# Nanobody mutations against a carrier domain-containing protein

The target was a carrier domain-containing protein from Propionibacteriales.

Target sequence: MTLPTPDITSVTTQDAWDAELRSALDGLLADDALAAAFAAPDSDVFALGLDSVRAFELLDRLLDAGADIDFGEFTRRPTVSYLREQGLQIQP

Starting nanobody, numbered sequentially along the chain: QVQLQESGGGLVQPGGSLRLSCAASGSISRFFSVGWYRQDPGKGRELVALIFRVGIIEYAGSVKGRFTISRDNAKNTVYLEMSSLKPEDTAVYYCNALRLRSGGGSDDFWGQGTQVTVSS

In silico complex, binder last:
Amino acid sequence: MTLPTPDITSVTTQDAWDAELRSALDGLLADDALAAAFAAPDSDVFALGLDSVRAFELLDRLLDAGADIDFGEFTRRPTVSYLREQGLQIQP
Amino acid sequence: QVQLQESGGGLVQPGGSLRLSCAASGSISRFFSVGWYRQDPGKGRELVALIFRVGIIEYAGSVKGRFTISRDNAKNTVYLEMSSLKPEDTAVYYCNALRLRSGGGSDDFWGQGTQVTVSS
Repeated sequence: MTLPTPDITSVTTQDAWDAELRSALDGLLADDALAAAFAAPDSDVFALGLDSVRAFELLDRLLDAGADIDFGEFTRRPTVSYLREQGLQIQP
Repeated sequence: QVQLQESGGGLVQPGGSLRLSCAASGSISRFFSVGWYRQDPGKGRELVALIFRVGIIEYAGSVKGRFTISRDNAKNTVYLEMSSLKPEDTAVYYCNALRLRSGGGSDDFWGQGTQVTVSS
């Protein structure tokens, strides 16, 4: 059994959302911490150096991109995986 | 609420060119994506081209190399430059903008459409 080929629109949308996430985290984590967060997307970004002030900044930046993420929900699962899940429902 | 208005459609001979414009009533830089879909009567809308806020561009395979999407953020306008037009490009072309929603998901905004007819 072969896995289905992803829809090109769906893959491109996920790539665009990952680009938004990387842009929003840029400057809020050190470059090596940012790389680690994406390489191991279940990693706790607070443990990687994101403090609560910068977490509010992250969510403000994502709000500017139109994604309104609840701070309380984020702090319960502060991971790139969680942030990626918020974009899985982006569809026309 | 953002309004989108297409212009530039019309009748053209095979091999010809057209430039479509989509003027937005607000800033296009805040949408997750903007782009063009087209629709034949009795069929669903199909993707033609998208440009994402981050700069990624996607084209339908049938238009690659013939169509070019671009945007001008200062004019809040998205363009579709169509060349080497074929009768199968005949459709109503719709401008689309996608905005992200809180809690996930997204909202679409659509223009009224502009007719492109490719016929000798």

Every structure and binding change here came from a computational model judging predicted interfaces, and none was measured.

1. We began in the binder's CDR2, with phenylalanine 52 to serine. This variant's predicted affinity was far lower than that of the starting design, our baseline. The ring had rested against Thr12, Thr13 and Ala16 on a target helix. With serine, the model could not place the binder reliably, which suggests that this patch needed a large surface to cover it.

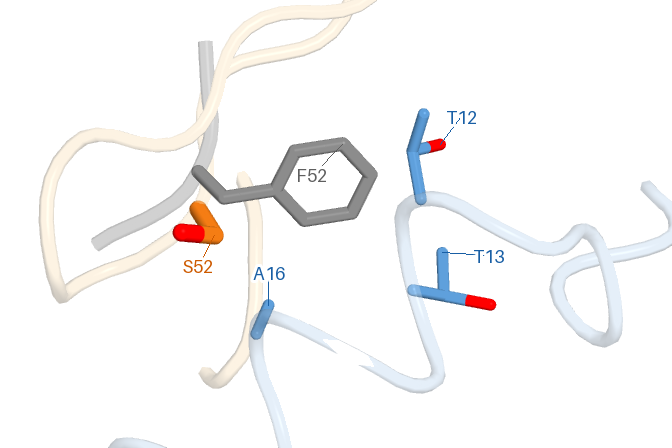
Phenylalanine 52 to serine beside target Thr12, Thr13 and Ala16, with the old side chain gray, the new one orange and target residues blue. The close-ups each come from a single predicted structure, whose polar contacts are dashed; the discussion ignores those that don't recur across predictions.

2. For arginine 101 to leucine, in CDR3, the affinity prediction went up, and the variant became the baseline. The mutation removed a positive charge, but both side chains only grazed the target's Gly66, so the contacts did not explain the gain.

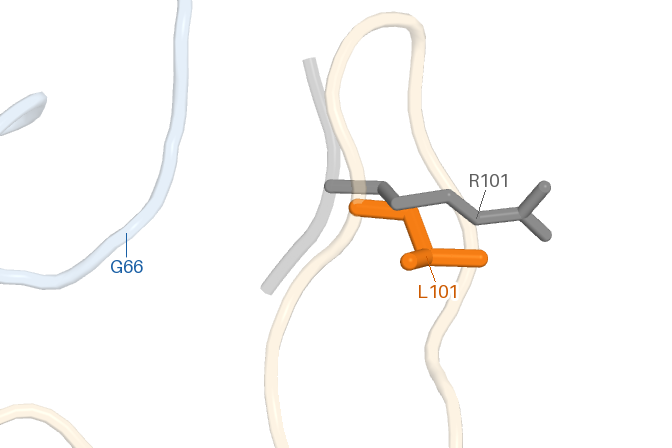
Arginine 101 to leucine, with target Gly66.

3. If I had to sum up the prediction for valine 54 to aspartate, in CDR2, it would be "much worse." Valine had nestled against the target's Ala16, Ala19 and Glu20, whereas the variant found no dependable docking position. A negative charge was probably a poor neighbor for two methyl groups and another acid.

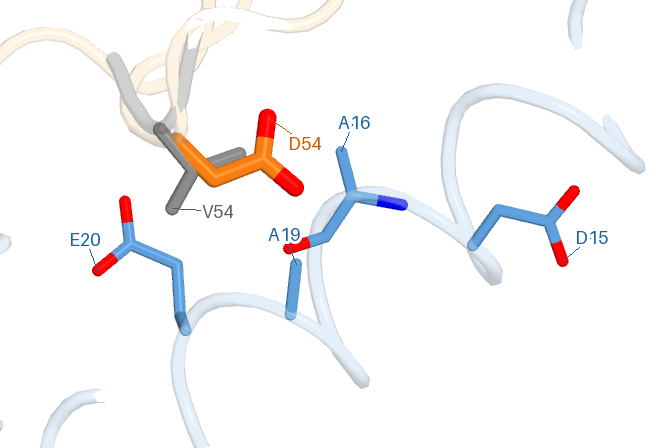
Valine 54 to aspartate, laid onto the earlier pose, with target Asp15, Ala16, Ala19 and Glu20.

4. With leucine 100 to threonine, in CDR3, the modelled interaction was undermined. Leucine had touched the target's Gly66, Ala67 and Ile90. Threonine kept only Gly66, hydrogen bonding to its backbone, and the binder shifted, trading contacts elsewhere. I suspect that the polar bond did not repay the lost nonpolar contact.

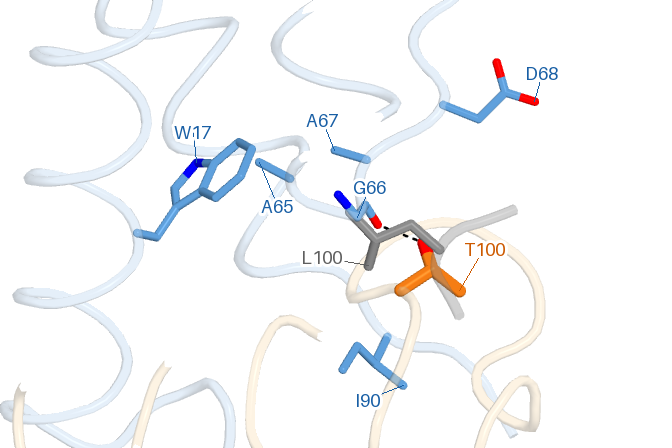
Leucine 100 to threonine, with target residues including Gly66, Ala67 and Ile90.

5. Phenylalanine 52 to tyrosine greatly improved predicted binding and gave us a new baseline. The ring still covered the target's Thr12, Thr13 and Ala16, and now hydrogen bonded to Thr13. A ring carrying a hydroxyl seemed well matched to this partly polar patch. The binder also shifted, and a salt bridge gained between its Arg30 and the target's Asp64 may have contributed.

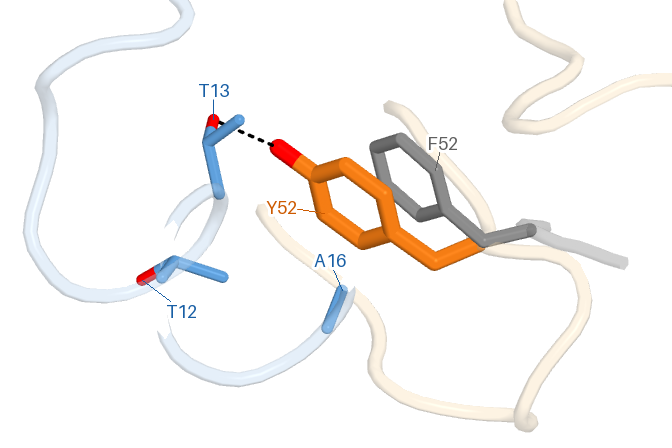
Phenylalanine 52 to tyrosine, with target Thr12, Thr13 and Ala16.

6. Next came arginine 53 to tyrosine in CDR2, together with arginine 99 to serine in CDR3. Predicted affinity fell far below the baseline. Tyr53 lay against the target's Glu20, Asp64 and Ala65 but could not replace the salt bridge to Glu20. Ser99 lost arginine's hydrogen bond to the backbone of target Leu63 and scarcely reached Gly66. Either loss could have mattered.

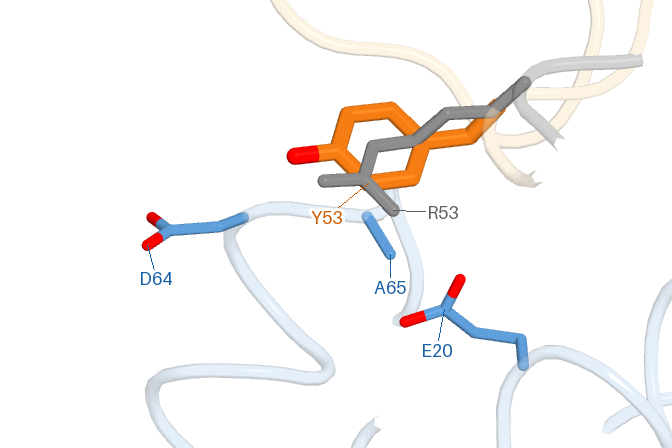
Arginine 53 to tyrosine, with target Glu20, Asp64 and Ala65.

7. For serine 102 to glycine with glycine 103 to phenylalanine, both in CDR3, the affinity prediction dropped sharply. Gly102 kept a backbone hydrogen bond with the target's Asp68 but lost serine's contact with Ile69 and its bond to the Asp70 backbone. Phe103 kept its backbone bond to target Gln86 and added contact with Asp70 and Glu73, acidic neighbors that probably offered a nonpolar ring little.

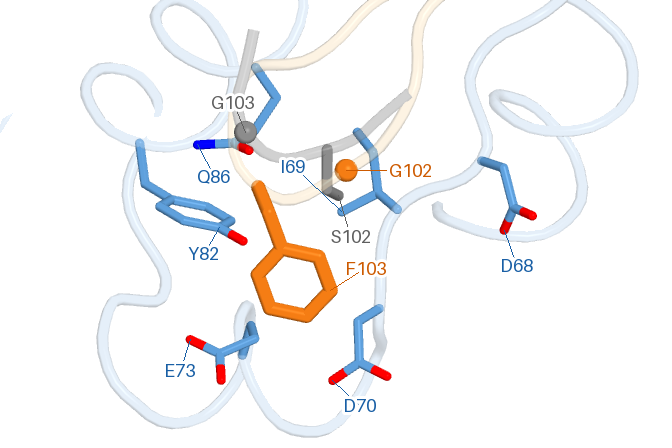
Serine 102 to glycine and glycine 103 to phenylalanine, with target residues including Asp68, Ile69, Asp70, Glu73 and Gln86.

8. For arginine 99 to serine on its own, my summary of the prediction would be "far weaker." Arginine had bonded to the target's Leu63 backbone and leaned on Gly66, and without it the model reached no trustworthy complex. Serine was presumably too short to span that gap. This mutation alone could have accounted for variant 6.

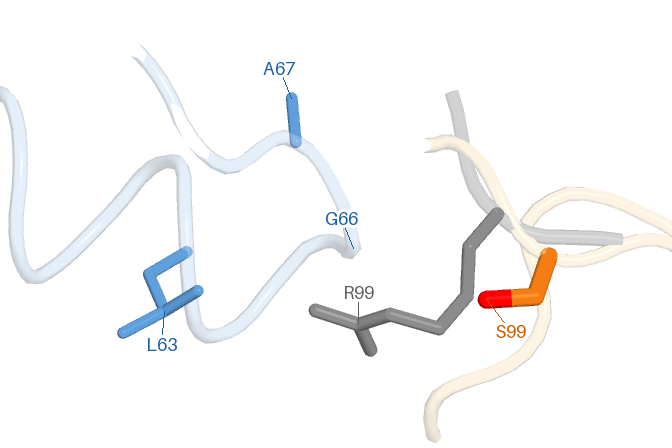
Arginine 99 to serine, with target Leu63, Gly66 and Ala67.

9. Phenylalanine 32 to leucine in CDR1, combined with tyrosine 52 back to phenylalanine, eroded the modelled interaction. Leu32 kept the target's Ala16 and Glu20 but let go of Thr13 and Trp17. As the binder shifted, Phe52 slid to target Asp15, Ala16 and Ala19, with no hydrogen bond to Thr13. That agreed with variant 5, though the two effects could not be separated.

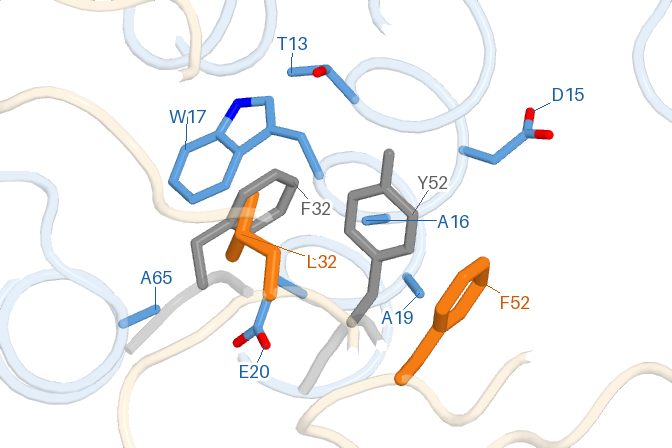
Phenylalanine 32 to leucine and tyrosine 52 to phenylalanine, with target residues including Thr13, Asp15, Ala16, Trp17, Ala19 and Glu20.

10. Serine 102 to glycine, taken alone, greatly weakened predicted binding. Again the backbone bond with the target's Asp68 survived, while the links to Ile69 and Asp70 vanished. Serine's hydroxyl probably helped pin CDR3 to this target loop, and glycine may also have made the chain floppier. The drop in variant 7 therefore needed no help from Phe103.

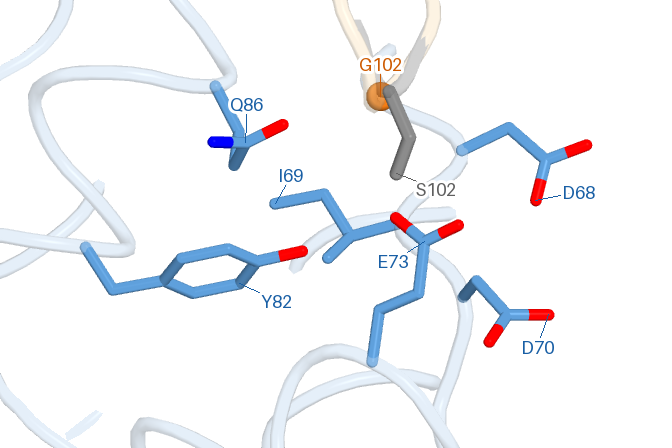
Serine 102 to glycine, with target residues including Asp68, Ile69 and Asp70.

11. We then paired phenylalanine 32 to leucine with arginine 53 to tyrosine. Expected affinity was far lower than the baseline's. Phe32 had covered the target's Thr13, Ala16, Trp17 and Glu20, and Arg53 had formed a salt bridge with Glu20. The variant's placement was too uncertain to read, but disturbing two grips on one helix was a plausible cause.

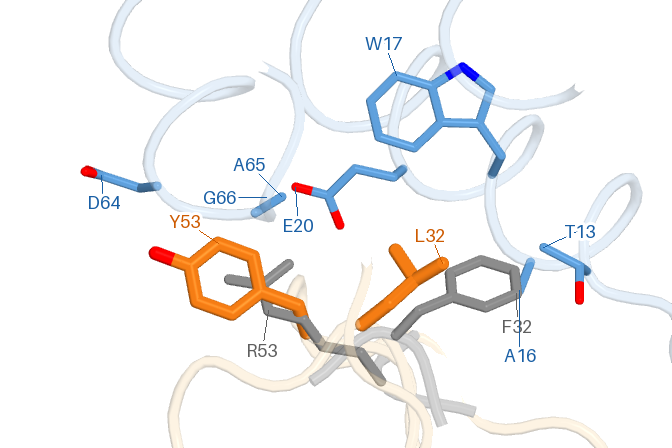
Phenylalanine 32 to leucine and arginine 53 to tyrosine, with target residues including Thr13, Ala16, Trp17 and Glu20.

12. With serine 29 to arginine in CDR1 and glycine 104 to alanine in CDR3, the affinity prediction went steeply down. Position 29 only brushed the target's Asp64 either way. Gly104 had bonded through its backbone to target Gln89, whereas alanine held no lasting contact. Perhaps the loop needed glycine's flexibility, but neither mutation was tested alone.

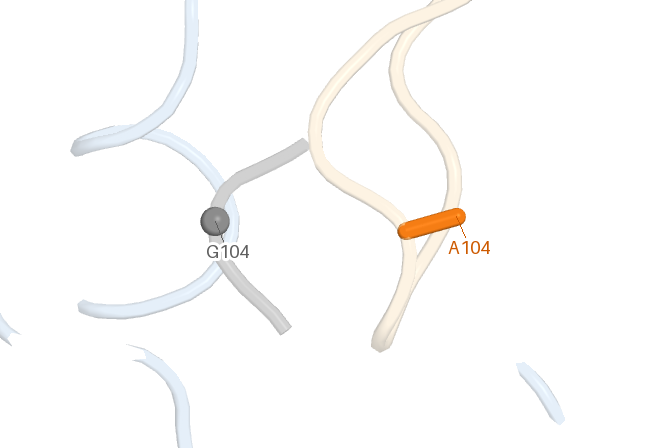
Glycine 104 to alanine, with the old binder laid onto the new pose and no target residue near enough to draw.

13. Tyrosine 52 to lysine with glycine 103 to glutamine earned a computed verdict of "much worse." No credible binding arrangement emerged. Tyr52 had covered the target's Thr12, Thr13 and Ala16, and Gly103 had bonded through its backbone to Gln86. A flexible, charged lysine probably made a poor substitute for the ring, although glutamine may have shared the blame.

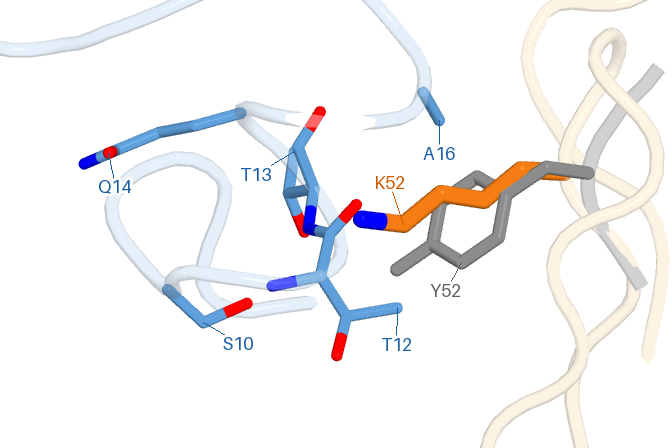
Tyrosine 52 to lysine, laid onto the earlier pose, with target residues including Thr12, Thr13 and Ala16.

14. Owing to arginine 30 to aspartate in CDR1 and leucine 98 to threonine in CDR3, the modelled interaction suffered. The charge reversal removed the salt bridge to the target's Asp64, though Asp30 made a backbone hydrogen bond with Gly66. The smaller, more polar Thr98 lost leucine's contact with target Pro6. Both changes were plausible costs.

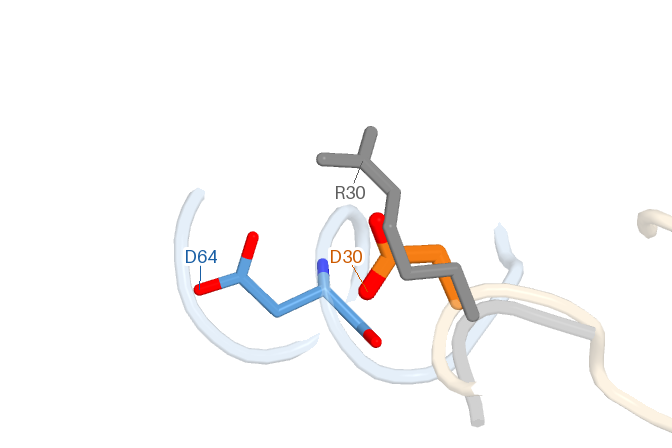
Arginine 30 to aspartate, with target Asp64.

15. Isoleucine 57 to leucine in CDR2, with leucine 100 to valine in CDR3, improved predicted binding, and both entered the baseline. Position 57 made no sustained target contact before or after. Val100 retained contact with the target's Trp17 and Ala67, kept its backbone bonds with Gly66 and Asp68, and reached Gln86 and Ile90 as the binder shifted. Valine is shaped like the threonine of variant 4, hinting that nonpolar character mattered here, though Leu57 may also have helped.

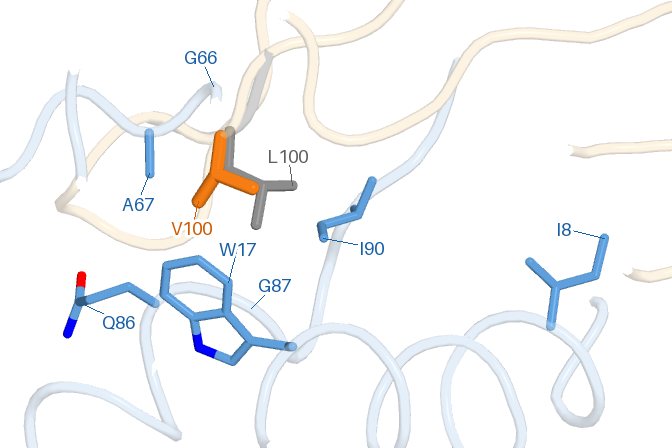
Leucine 100 to valine, with target residues including Trp17, Gly66, Ala67, Gln86 and Ile90.

16. For valine 54 to phenylalanine, predicted affinity was far below the baseline's, and the model could not settle on a docking position. Valine had fitted against the target's Ala16, Ala19 and Glu20. Taken with the aspartate result, this suggested a spot that tolerated neither a negative charge nor bulk.

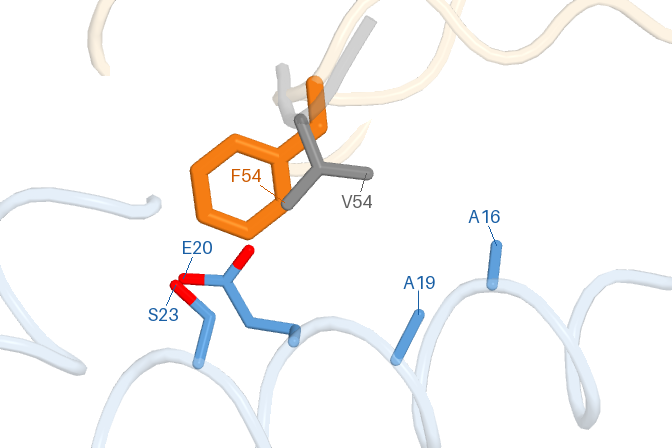
Valine 54 to phenylalanine, with target Ala16, Ala19, Glu20 and Ser23.

17. For phenylalanine 31 to tyrosine in CDR1, with serine 106 to glutamine in CDR3, the affinity prediction rose, and we carried both forward. Either ring only skimmed the target's Ala65 and Gly66. Gln106 kept serine's hydrogen bond to the backbone of target Gln91, and its longer side chain also lay along that residue. The binder's framework Tyr37 gained a bond to the target's Pro92 backbone. A firmer hold on the target's tail may explain the gain, though neither mutation was isolated.

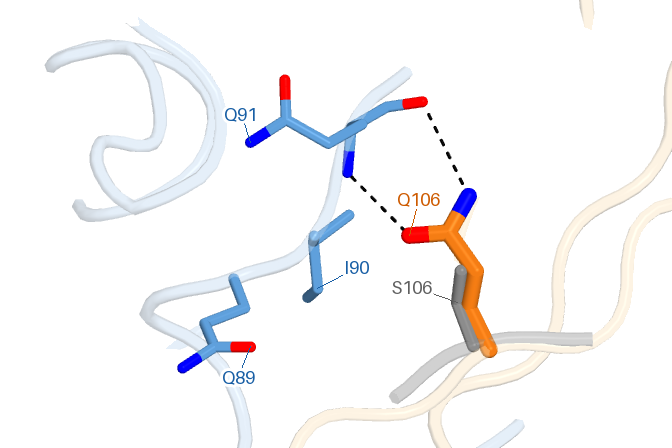
Serine 106 to glutamine, with target Gln89, Ile90 and Gln91.

18. I would sum up the prediction for arginine 30 to glycine with phenylalanine 32 to isoleucine, both in CDR1, as "far poorer." The binder adopted a different pose. Gly30 lost the salt bridge to the target's Asp64 and hardly met Ala65. Ile32 kept target Ala16, Trp17 and Glu20 but lost Thr13 and Ile90, perhaps lacking the ring's breadth. Either change could have driven the result.

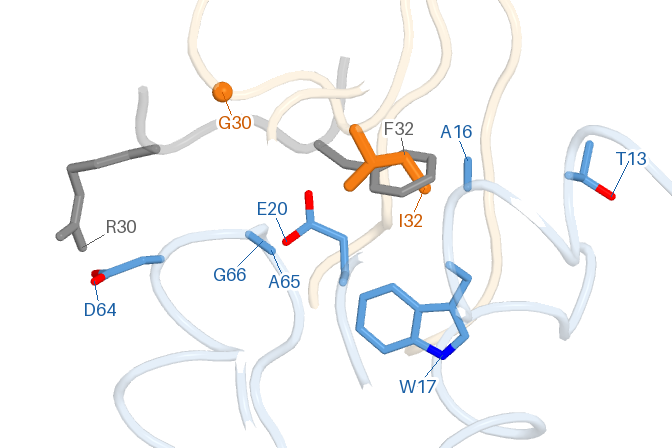
Phenylalanine 32 to isoleucine and arginine 30 to glycine, with target residues including Thr13, Trp17, Asp64 and Ala65.

The best design overall was variant 17, carrying Tyr31, Tyr52, Leu57, Val100, Leu101 and Gln106. Its interface was modelled with confidence, and it was predicted to bind far better than the starting nanobody.

Final sequence: QVQLQESGGGLVQPGGSLRLSCAASGSISRYFSVGWYRQDPGKGRELVALIYRVGILEYAGSVKGRFTISRDNAKNTVYLEMSSLKPEDTAVYYCNALRVLSGGGQDDFWGQGTQVTVSS

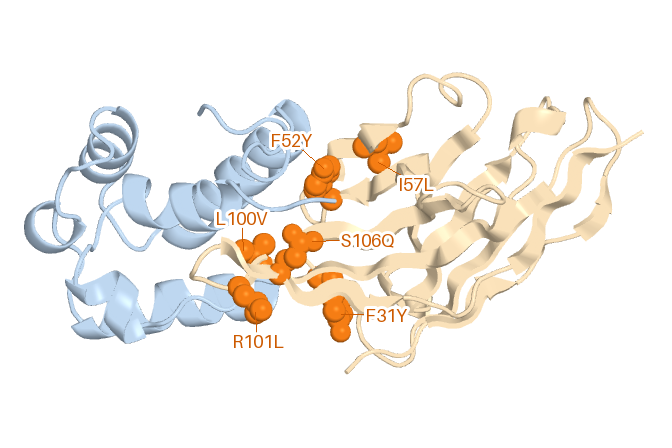
The final complex, with the target pale blue, the binder pale orange and side chains that differ from the start as orange spheres.

So what did the predictions favor? Against the target helix from Thr12 to Glu20, they favored an aromatic ring at binder position 52, ideally tyrosine bonding to Thr13, and a small nonpolar valine at 54. Along the target stretch from Leu63 to Asp70, they favored Arg99 and Ser102 for hydrogen bonds to the backbone, with a nonpolar side chain at 100 facing Trp17, Ala67 and Ile90.

Other preferences rested only on combined mutations: the binder's Phe32 against Trp17, its Arg30 and Arg53 pairing with Asp64 and Glu20, its glycines at 103 and 104, and its Leu98 and Gln106 against the target's tail.

The predictions argued against losing the ring at 52, putting an acid or a bulky ring at 54, making 100 polar, and trimming the side chains at 99 or 102.